# An antibody Fv against the transport protein particle 20 kDa subunit

The target is the transport protein particle 20 kDa subunit of Schizosaccharomyces pombe.

Target sequence: MTAYAAIIGTKDNPVYELEMGPINEKLDRSLNSHLNQFIVHSSLDIVDQLQWTSNAFYMKTIDQFHEMYISAYVTPSNMRFMLLHQNQSADNIKLFFQELHELYIKTLMSPFYQPNQPIRSQAFDLKVRSIARRYL

Starting Fv, with VH and VL each numbered sequentially: VH: QVQLVQSGAEVKKPGASVKVSCKGSGYTLTGPYIHWVRQAPGQRLEWIGEISLHNGNARYNQKFKGRVTLTVDISASTAYMELSSLRSEDTAVYYCARSLHVGRYFNIWGQGTLVTVSS VL: DVVMTQSPLSLPVTPGEPASISCRSSQSLLYPYGFNFLNWYLQKPGQSPQLLIYGALLRASGVPDRFSGSGSGTDFTLKISRVEAEDVGVYYCMQSLQLPRTFGQGTKVEIK

Structure prediction before any mutation:
Amino acid sequence: MTAYAAIIGTKDNPVYELEMGPINEKLDRSLNSHLNQFIVHSSLDIVDQLQWTSNAFYMKTIDQFHEMYISAYVTPSNMRFMLLHQNQSADNIKLFFQELHELYIKTLMSPFYQPNQPIRSQAFDLKVRSIARRYL
Amino acid sequence: QVQLVQSGAEVKKPGASVKVSCKGSGYTLTGPYIHWVRQAPGQRLEWIGEISLHNGNARYNQKFKGRVTLTVDISASTAYMELSSLRSEDTAVYYCARSLHVGRYFNIWGQGTLVTVSS
Amino acid sequence: DVVMTQSPLSLPVTPGEPASISCRSSQSLLYPYGFNFLNWYLQKPGQSPQLLIYGALLRASGVPDRFSGSGSGTDFTLKISRVEAEDVGVYYCMQSLQLPRTFGQGTKVEIK
Repeated sequence: MTAYAAIIGTKDNPVYELEMGPINEKLDRSLNSHLNQFIVHSSLDIVDQLQWTSNAFYMKTIDQFHEMYISAYVTPSNMRFMLLHQNQSADNIKLFFQELHELYIKTLMSPFYQPNQPIRSQAFDLKVRSIARRYL
Repeated sequence: QVQLVQSGAEVKKPGASVKVSCKGSGYTLTGPYIHWVRQAPGQRLEWIGEISLHNGNARYNQKFKGRVTLTVDISASTAYMELSSLRSEDTAVYYCARSLHVGRYFNIWGQGTLVTVSS
Repeated sequence: DVVMTQSPLSLPVTPGEPASISCRSSQSLLYPYGFNFLNWYLQKPGQSPQLLIYGALLRASGVPDRFSGSGSGTDFTLKISRVEAEDVGVYYCMQSLQLPRTFGQGTKVEIK
């Protein structure tokens, strides 16, 4: 399974990143090391534009780059959850985002976590990987 | 599969207007842009402008601002380019092309529409 | 406007031999994370342009691997490792970082 997930803070900063397998194997090369970041960063313009036209958190697939699809989910606090995938089921992606959101909210409830800061918890990472394996 | 089919060739007199259509099939309505590009005989490709199929916002090459209008009819999956106050130097093949937002590359092109401006 | 300059403007080739086309921009096309907004198109005789390379380096779907792109910033190159008869036509570079989007003059590739 190949996917890249990111949680993007309100200052367009990455808070969490996860790569499961090489996303762009067909693109060959060292450029792949930053391509996921470029795709996500460039897509934020679309996400911000679309949230003004919809009440839904899950925005479905918002764009495509080469053979990868870009899906987004925006929380009430304007955190952006981004997923690069190989055209996974929309229902499964929605469930992935919903469980990721619940996990993120639990992280916010910790008095030791400051919002908009990187999430470096190994426990968080293992839980996100488990959610991803379940739905993606 | 996504295709762009343009309206047929046009012959116009100087001072007239022309409206070229670009109809998409297999197309989702969200995210993509339609670009308009022209090519006069023996000349390079020249970008005219782009329109968002999501919100209808258009951005123009300043060279054509004031003479060109880009519109879209979402329900008909059709984009339009209207060029007014035609001159002989507007004789060209006019292409529509689709781009996605990320990467900004024109991956699907219409077949082209010849517009001839002559007295 | 960003000026795109191609070299050569005419390129007669022998089938089976390599070919190389240069494109230079008047401003950097480099975007954060190492992406360059530089595309290559081929317009075969009597046809619409078709995308070959985007992001300076990335082959479009269905494009043979004999086509490759390289470069960054202001200097870019399209290479064809072994030219085939169906590769004739006019090759254009295009920048999509700035408005207006701008094309090079074109390089006409033909069999000699």

All structures and binding effects described here are computed estimates that await experimental confirmation.

## CDR-H3 and CDR-L1 around target F38

The first candidate is VH V102->I/VL Y33->H. VH V102 rests against target F38, I39, S42, S43 and F65, and its backbone hydrogen-bonds to D63. VL Y33 lies along target H34, Q37, F38 and H41.

The binder with these mutations is predicted to fall far short of the starting design, which remains the parent sequence. It cannot be placed reliably on the target, so its contacts offer no explanation.

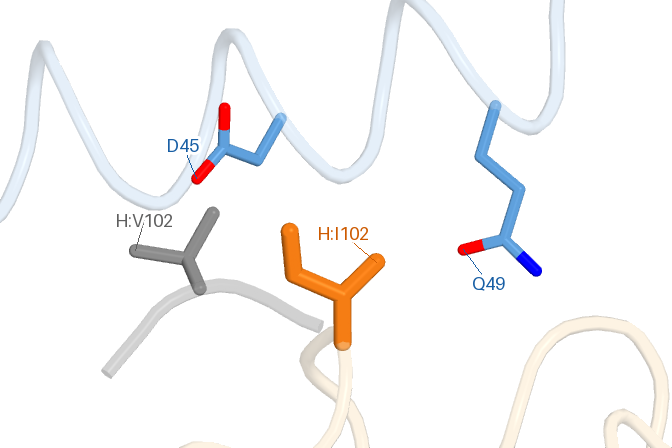
VH V102->I near target D45 and Q49, with the parent superimposed on the new pose, the old side chain gray, the new one orange and target residues blue. Here and below, any dashes link polar atoms that lie close in one sampled model; the text follows the consensus of the predictions, so the two can differ.

VH V102->R/VL Y33->H replaces the same two neighbors of target F38, now putting a long, charged side chain in place of valine. This variant is predicted to lose much affinity and is set aside. Its position is again uncertain. The shared loss of tyrosine could explain both results, as could crowding at VH 102.

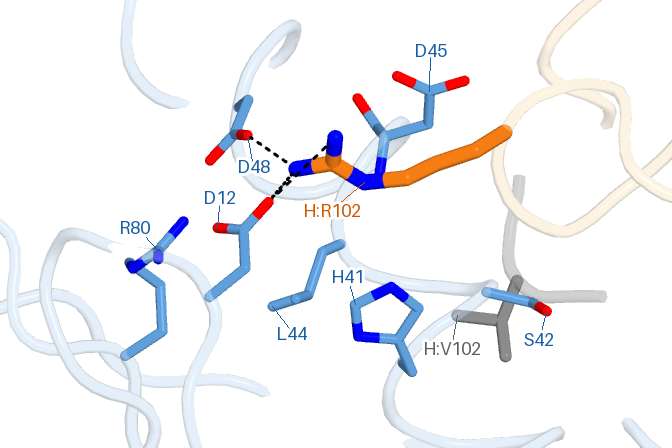
VH V102->R, with the parent superimposed, near target residues including H41, S42, D45 and D48.

In VH L100->N/VL F35->Y, the original leucine touches target Q64 and the phenylalanine meets target F38 and F65. The pair is expected to improve binding greatly, and this candidate becomes the parent sequence.

VH N100 hydrogen-bonds to the backbone of target Q64, while VL Y35 keeps both aromatic partners. An exposed polar backbone may suit asparagine better than leucine, although this comparison alone cannot divide the credit.

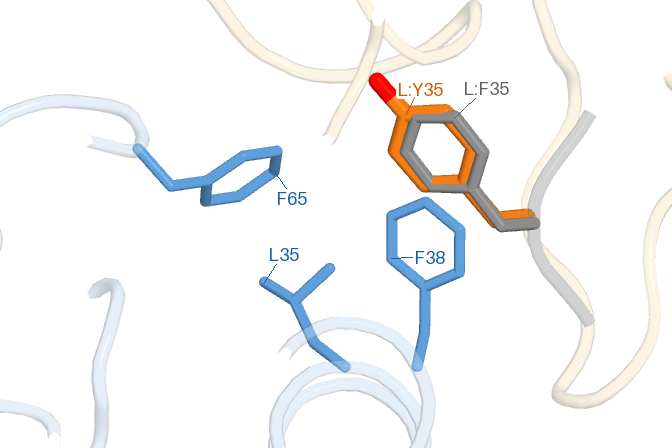
VL F35->Y beside target L35, F38 and F65.

## The VH loops and the target strand at D63 and Q64

VH G31->F/V102->T alters a glycine with no stable target contact and the valine lodged among target F38, I39, S42 and F65. As a result, predicted affinity is neither gained nor lost, and the parent is retained.

VH F31 reaches target Q64, and neighboring VH T30 gains contacts along the strand. VH T102 still touches target F38, I39 and F65 and adds hydrogen bonds to S43 and D63. Threonine probably fits because it shares valine's shape and finds partners for its hydroxyl.

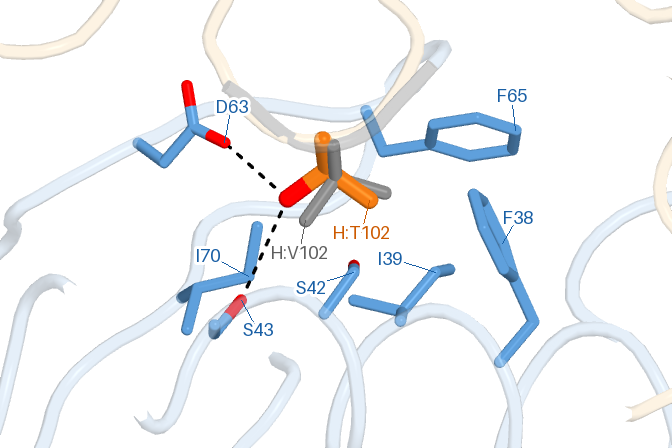
VH V102->T among target residues including F38, I39, S43, D63 and F65.

VH N100->L restores leucine where asparagine bonds to the backbone of target Q64. The binder with this reversion is computed to underperform the parent, so asparagine stays.

Leucine touches target Q64 but cannot make that bond, and VH H101 loses its hydrogen bonds to target S42 and D63. Although VH L29 gains strand contacts, the bulky nonpolar residue at VH 100 appears to unsettle its own loop.

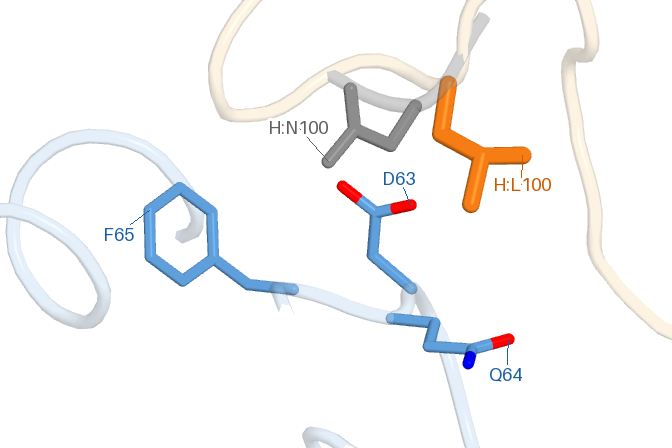
VH N100->L beside target D63, Q64 and F65.

VH H101->N replaces a histidine that leans on target I46 and hydrogen-bonds to D45 and the S42 backbone, while its own backbone bonds to target D63. The mutation is expected to leave binding about as it is and is not adopted.

Asparagine preserves all these interactions except the bond to target D45, and VH L29 and T30 gain strand contacts. The D45 bond therefore seems dispensable or readily offset.

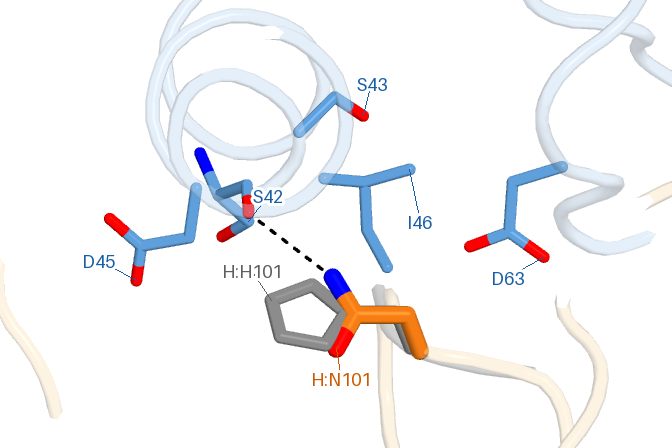
VH H101->N with target S42, S43, D45, I46 and D63.

VH N100->G/VL Y35->F removes the side chain bonded to target Q64 and the hydroxyl of the ring facing target F38 and F65. Modelled affinity neither rises nor falls appreciably, and the parent stands.

Glycine only grazes target D63, and VH H101 loses its bond to target S42. However, VL F35 adds target L35 to its partners, and VH T30 reaches target T61 and I62. Avoiding leucine at VH 100 may thus matter more than making asparagine's hydrogen bond.

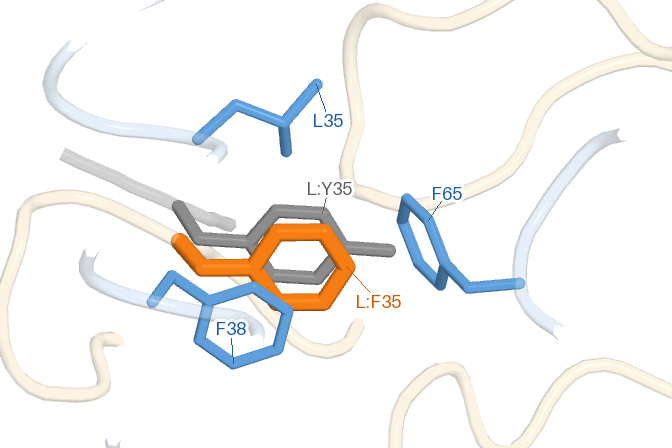
VL Y35->F beside target L35, F38 and F65.

## CDR-H2 and target L50

VH S52->L/H54->L changes a serine without a regular partner and a histidine that touches target L50. The binder with both leucines is predicted to roughly match the parent and is not carried forward.

Both reach target L50, and VH L52 also meets target Q49. These contacts may be too peripheral for extra hydrophobic surface to contribute much.

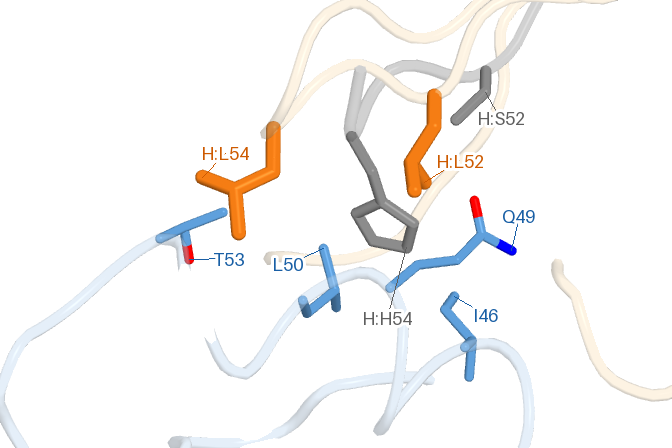
VH S52->L/H54->L near target I46, Q49, L50 and T53.

## VL and CDR-H3 around target F65

VL Y35->I/Y54->L exchanges two aromatic side chains for aliphatic ones. VL Y35 contacts target F38 and F65, while the framework residue VL Y54 lies against target F65 and H66 and hydrogen-bonds to the latter. The variant is predicted to lose a great deal of affinity, and both tyrosines stay.

No dependable bound arrangement emerges. The target's aromatic patch plausibly favors flat rings as partners, but neither mutation can be blamed individually.

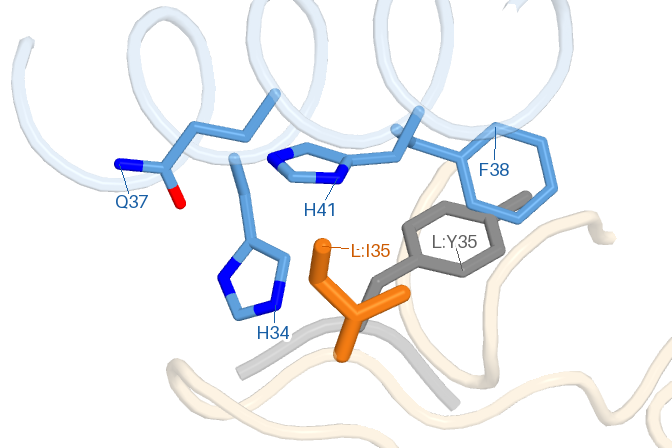
VL Y35->I, with the parent superimposed, near target H34, Q37, F38 and H41.

VL L58->H replaces a leucine in contact with target L27 and F65. It is expected to leave binding essentially unchanged, and leucine is kept. Histidine instead touches target D28 and L31 and hydrogen-bonds to D28, apparently trading nonpolar contacts for a more polar set of similar value.

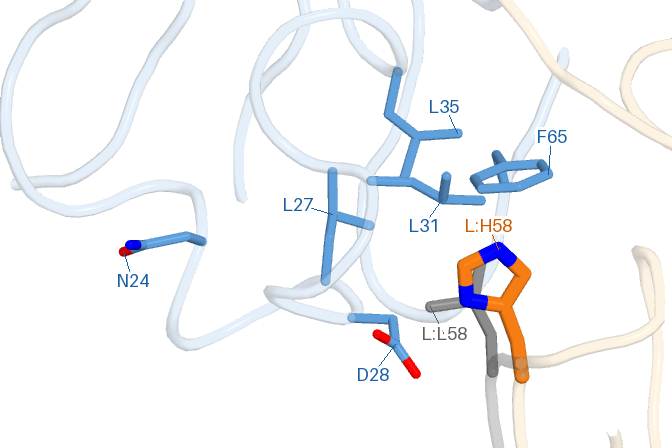
VL L58->H near target residues including L27, D28, L31 and F65.

VH N100->G/VL L57->S removes the asparagine bonded to the target Q64 backbone, along with a leucine that has no persistent target contact in the parent. As a result, computed affinity is lost, and neither mutation is kept.

Glycine again just brushes target D63 and serine finds no lasting partner, while VH T30 gains strand interactions. These contacts do not explain the decline. Since glycine is tolerated alongside VL Y35->F, VL L57 may help support its loop, or glycine's effect may depend on the accompanying mutation.

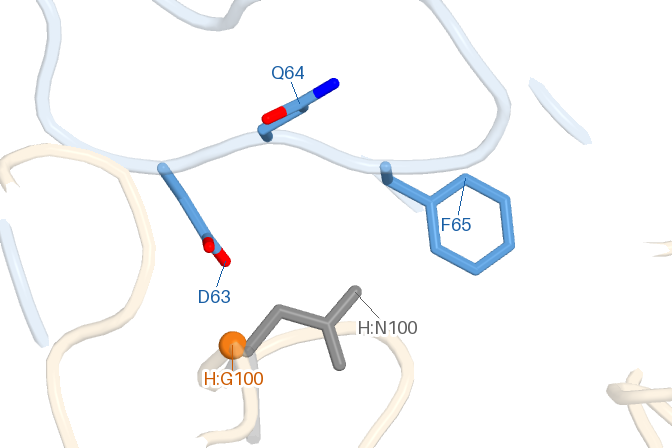
VH N100->G beside target D63, Q64 and F65.

VH H101->Y/V102->N changes the histidine engaging target S42, D45 and I46 and the valine set against target F38, I39, S42 and F65. The binder with this pair is predicted to bind less well than the parent and is dropped.

VH Y101 keeps target D45 and I46 but loses the S42 bond. VH N102 hydrogen-bonds to target S43 and D63, as threonine does, yet gives up F38 and I39. Polar bonds probably cannot replace that hydrophobic fit, though the tyrosine may share responsibility.

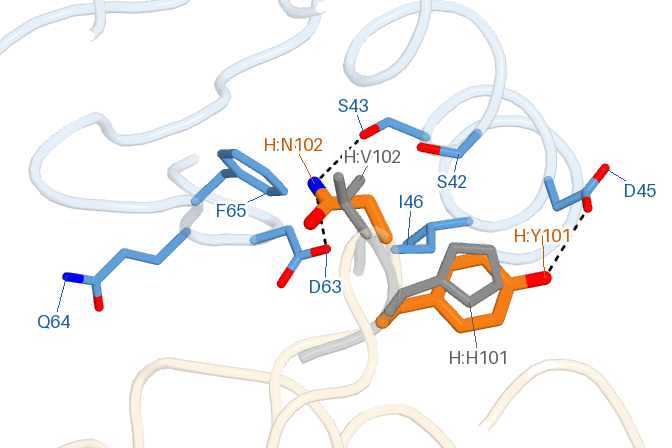
VH H101->Y/V102->N with target residues including S42, S43, D45, I46, D63 and F65.

VL Y35->F, now on its own, removes the hydroxyl from the ring touching target F38 and F65. This variant is expected to keep about the same affinity, and the parent retains tyrosine.

Phenylalanine holds both contacts and adds target L35, while VL Y33 gains a hydrogen bond to target H41. The hydroxyl appears unimportant, which points to VH L100->N as the main source of the earlier predicted gain.

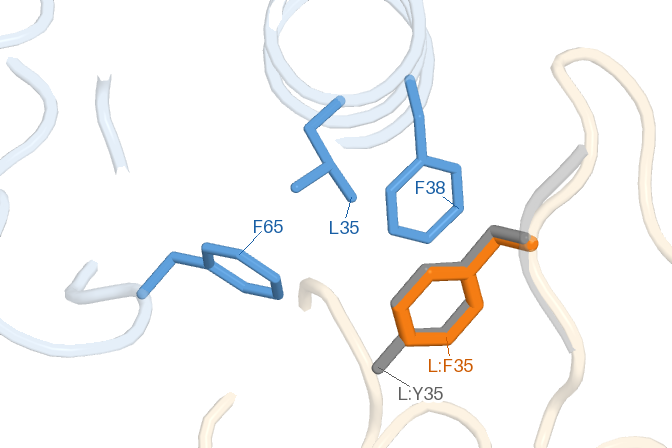
VL Y35->F with target L35, F38 and F65.

## CDR-L1 along the target helix at H41

VL P32->K replaces a proline that makes only glancing contact with target F38. The mutation is expected to improve binding and enters the parent sequence.

Lysine hydrogen-bonds to target H41. The benefit may come from reaching that residue, from freeing the loop of proline's backbone constraint, or from both.

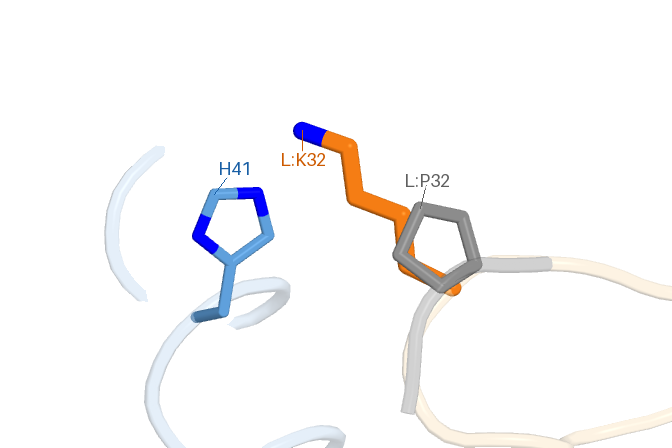
VL P32->K beside target H41.

VH P32->H/VL K32->F changes a proline that skims target D63 and the new lysine bonded to target H41. As a result, a little predicted affinity is gained, and this candidate becomes the parent.

VL F32 rests against target H41, suggesting that this position needs neither a charge nor a hydrogen bond. VH H32 still scarcely reaches target D63, but nearby VH L29 now meets target T61, I62 and D63. Either mutation could supply the small advantage.

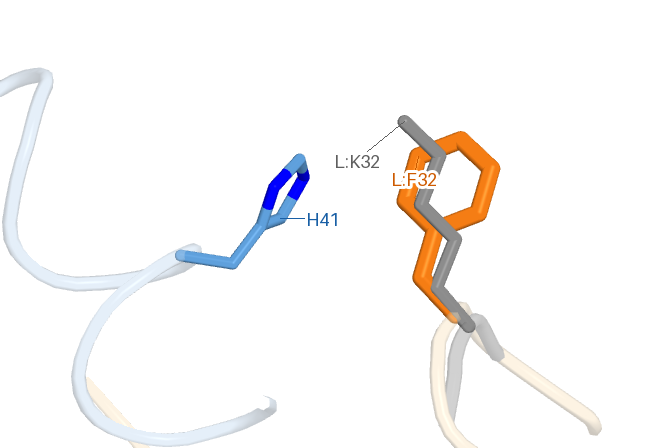
VL K32->F beside target H41.

VL Y33->N/R59->E replaces the tyrosine spanning target H34, Q37, F38 and H41 and reverses a positive charge close to target K26. The binder with these mutations is predicted to underperform the parent by a wide margin and is not adopted.

VL N33 retains only target F38, and VL E59 makes no stable contact despite its complementary charge. Contacts also shift in VH, where T30 loses target I46, L50 and I62 while L29 and H54 find new partners. Loss of the broad tyrosine ring is the likelier cause, though the charge reversal cannot be excluded.

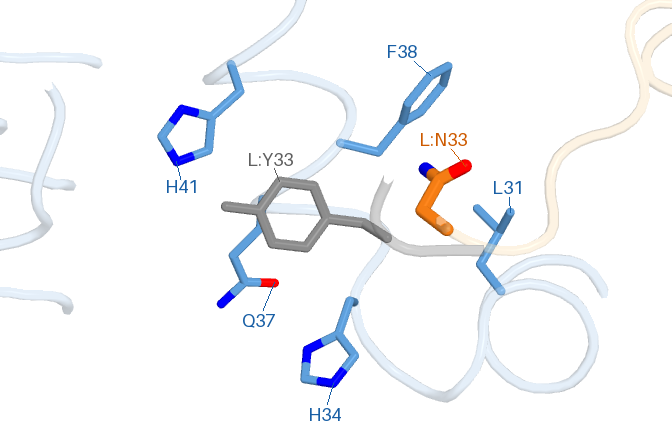
VL Y33->N near target L31, H34, Q37, F38 and H41.

## The interface as a whole

The best design carries VH P32->H/L100->N and VL P32->F/F35->Y. It is predicted to bind far better than the starting Fv, with a confidently modelled interface.

Final sequence: VH: QVQLVQSGAEVKKPGASVKVSCKGSGYTLTGHYIHWVRQAPGQRLEWIGEISLHNGNARYNQKFKGRVTLTVDISASTAYMELSSLRSEDTAVYYCARSNHVGRYFNIWGQGTLVTVSS VL: DVVMTQSPLSLPVTPGEPASISCRSSQSLLYFYGYNFLNWYLQKPGQSPQLLIYGALLRASGVPDRFSGSGSGTDFTLKISRVEAEDVGVYYCMQSLQLPRTFGQGTKVEIK

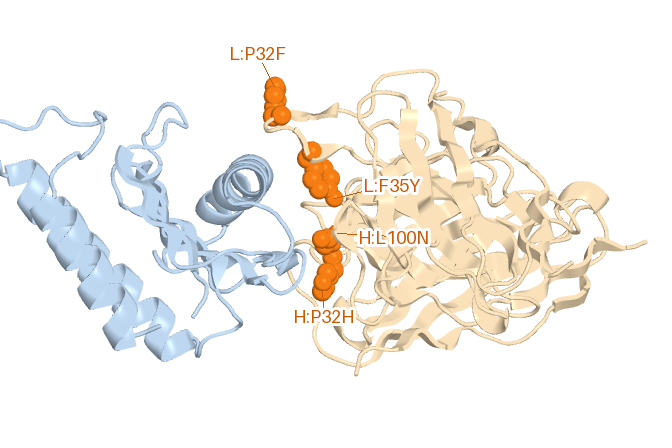
The whole final complex, with the target pale blue, the binder pale orange and side chains that differ from the start as orange spheres.

The predictions favor an aromatic VL surface over target F38, H41, F65 and H66, with tyrosine at VL 33 and 54 and either tyrosine or phenylalanine at VL 35. VL Y31 and F37 complete that surface but are untested. At VL 32, they favor a side chain that reaches target H41, such as lysine or phenylalanine.

In CDR-H3, they favor asparagine at VH 100, with glycine tolerated in one of its two pairings. Histidine or asparagine suits VH 101, and a compact branched residue, valine or threonine, suits VH 102 beside target F38, I39 and F65. The backbones of VH 101 and 102 both bond to target D63.

The predictions argue against leucine at VH 100 and proline at VL 32. On the less direct evidence of paired mutations, they also discourage replacing VL Y33, removing the rings at VL 35 and 54 together, and placing isoleucine, arginine or asparagine at VH 102. Added hydrophobic contact near target L50 brings no predicted benefit, so preserving the fit around target F38 and F65 appears to matter more than enlarging the interface.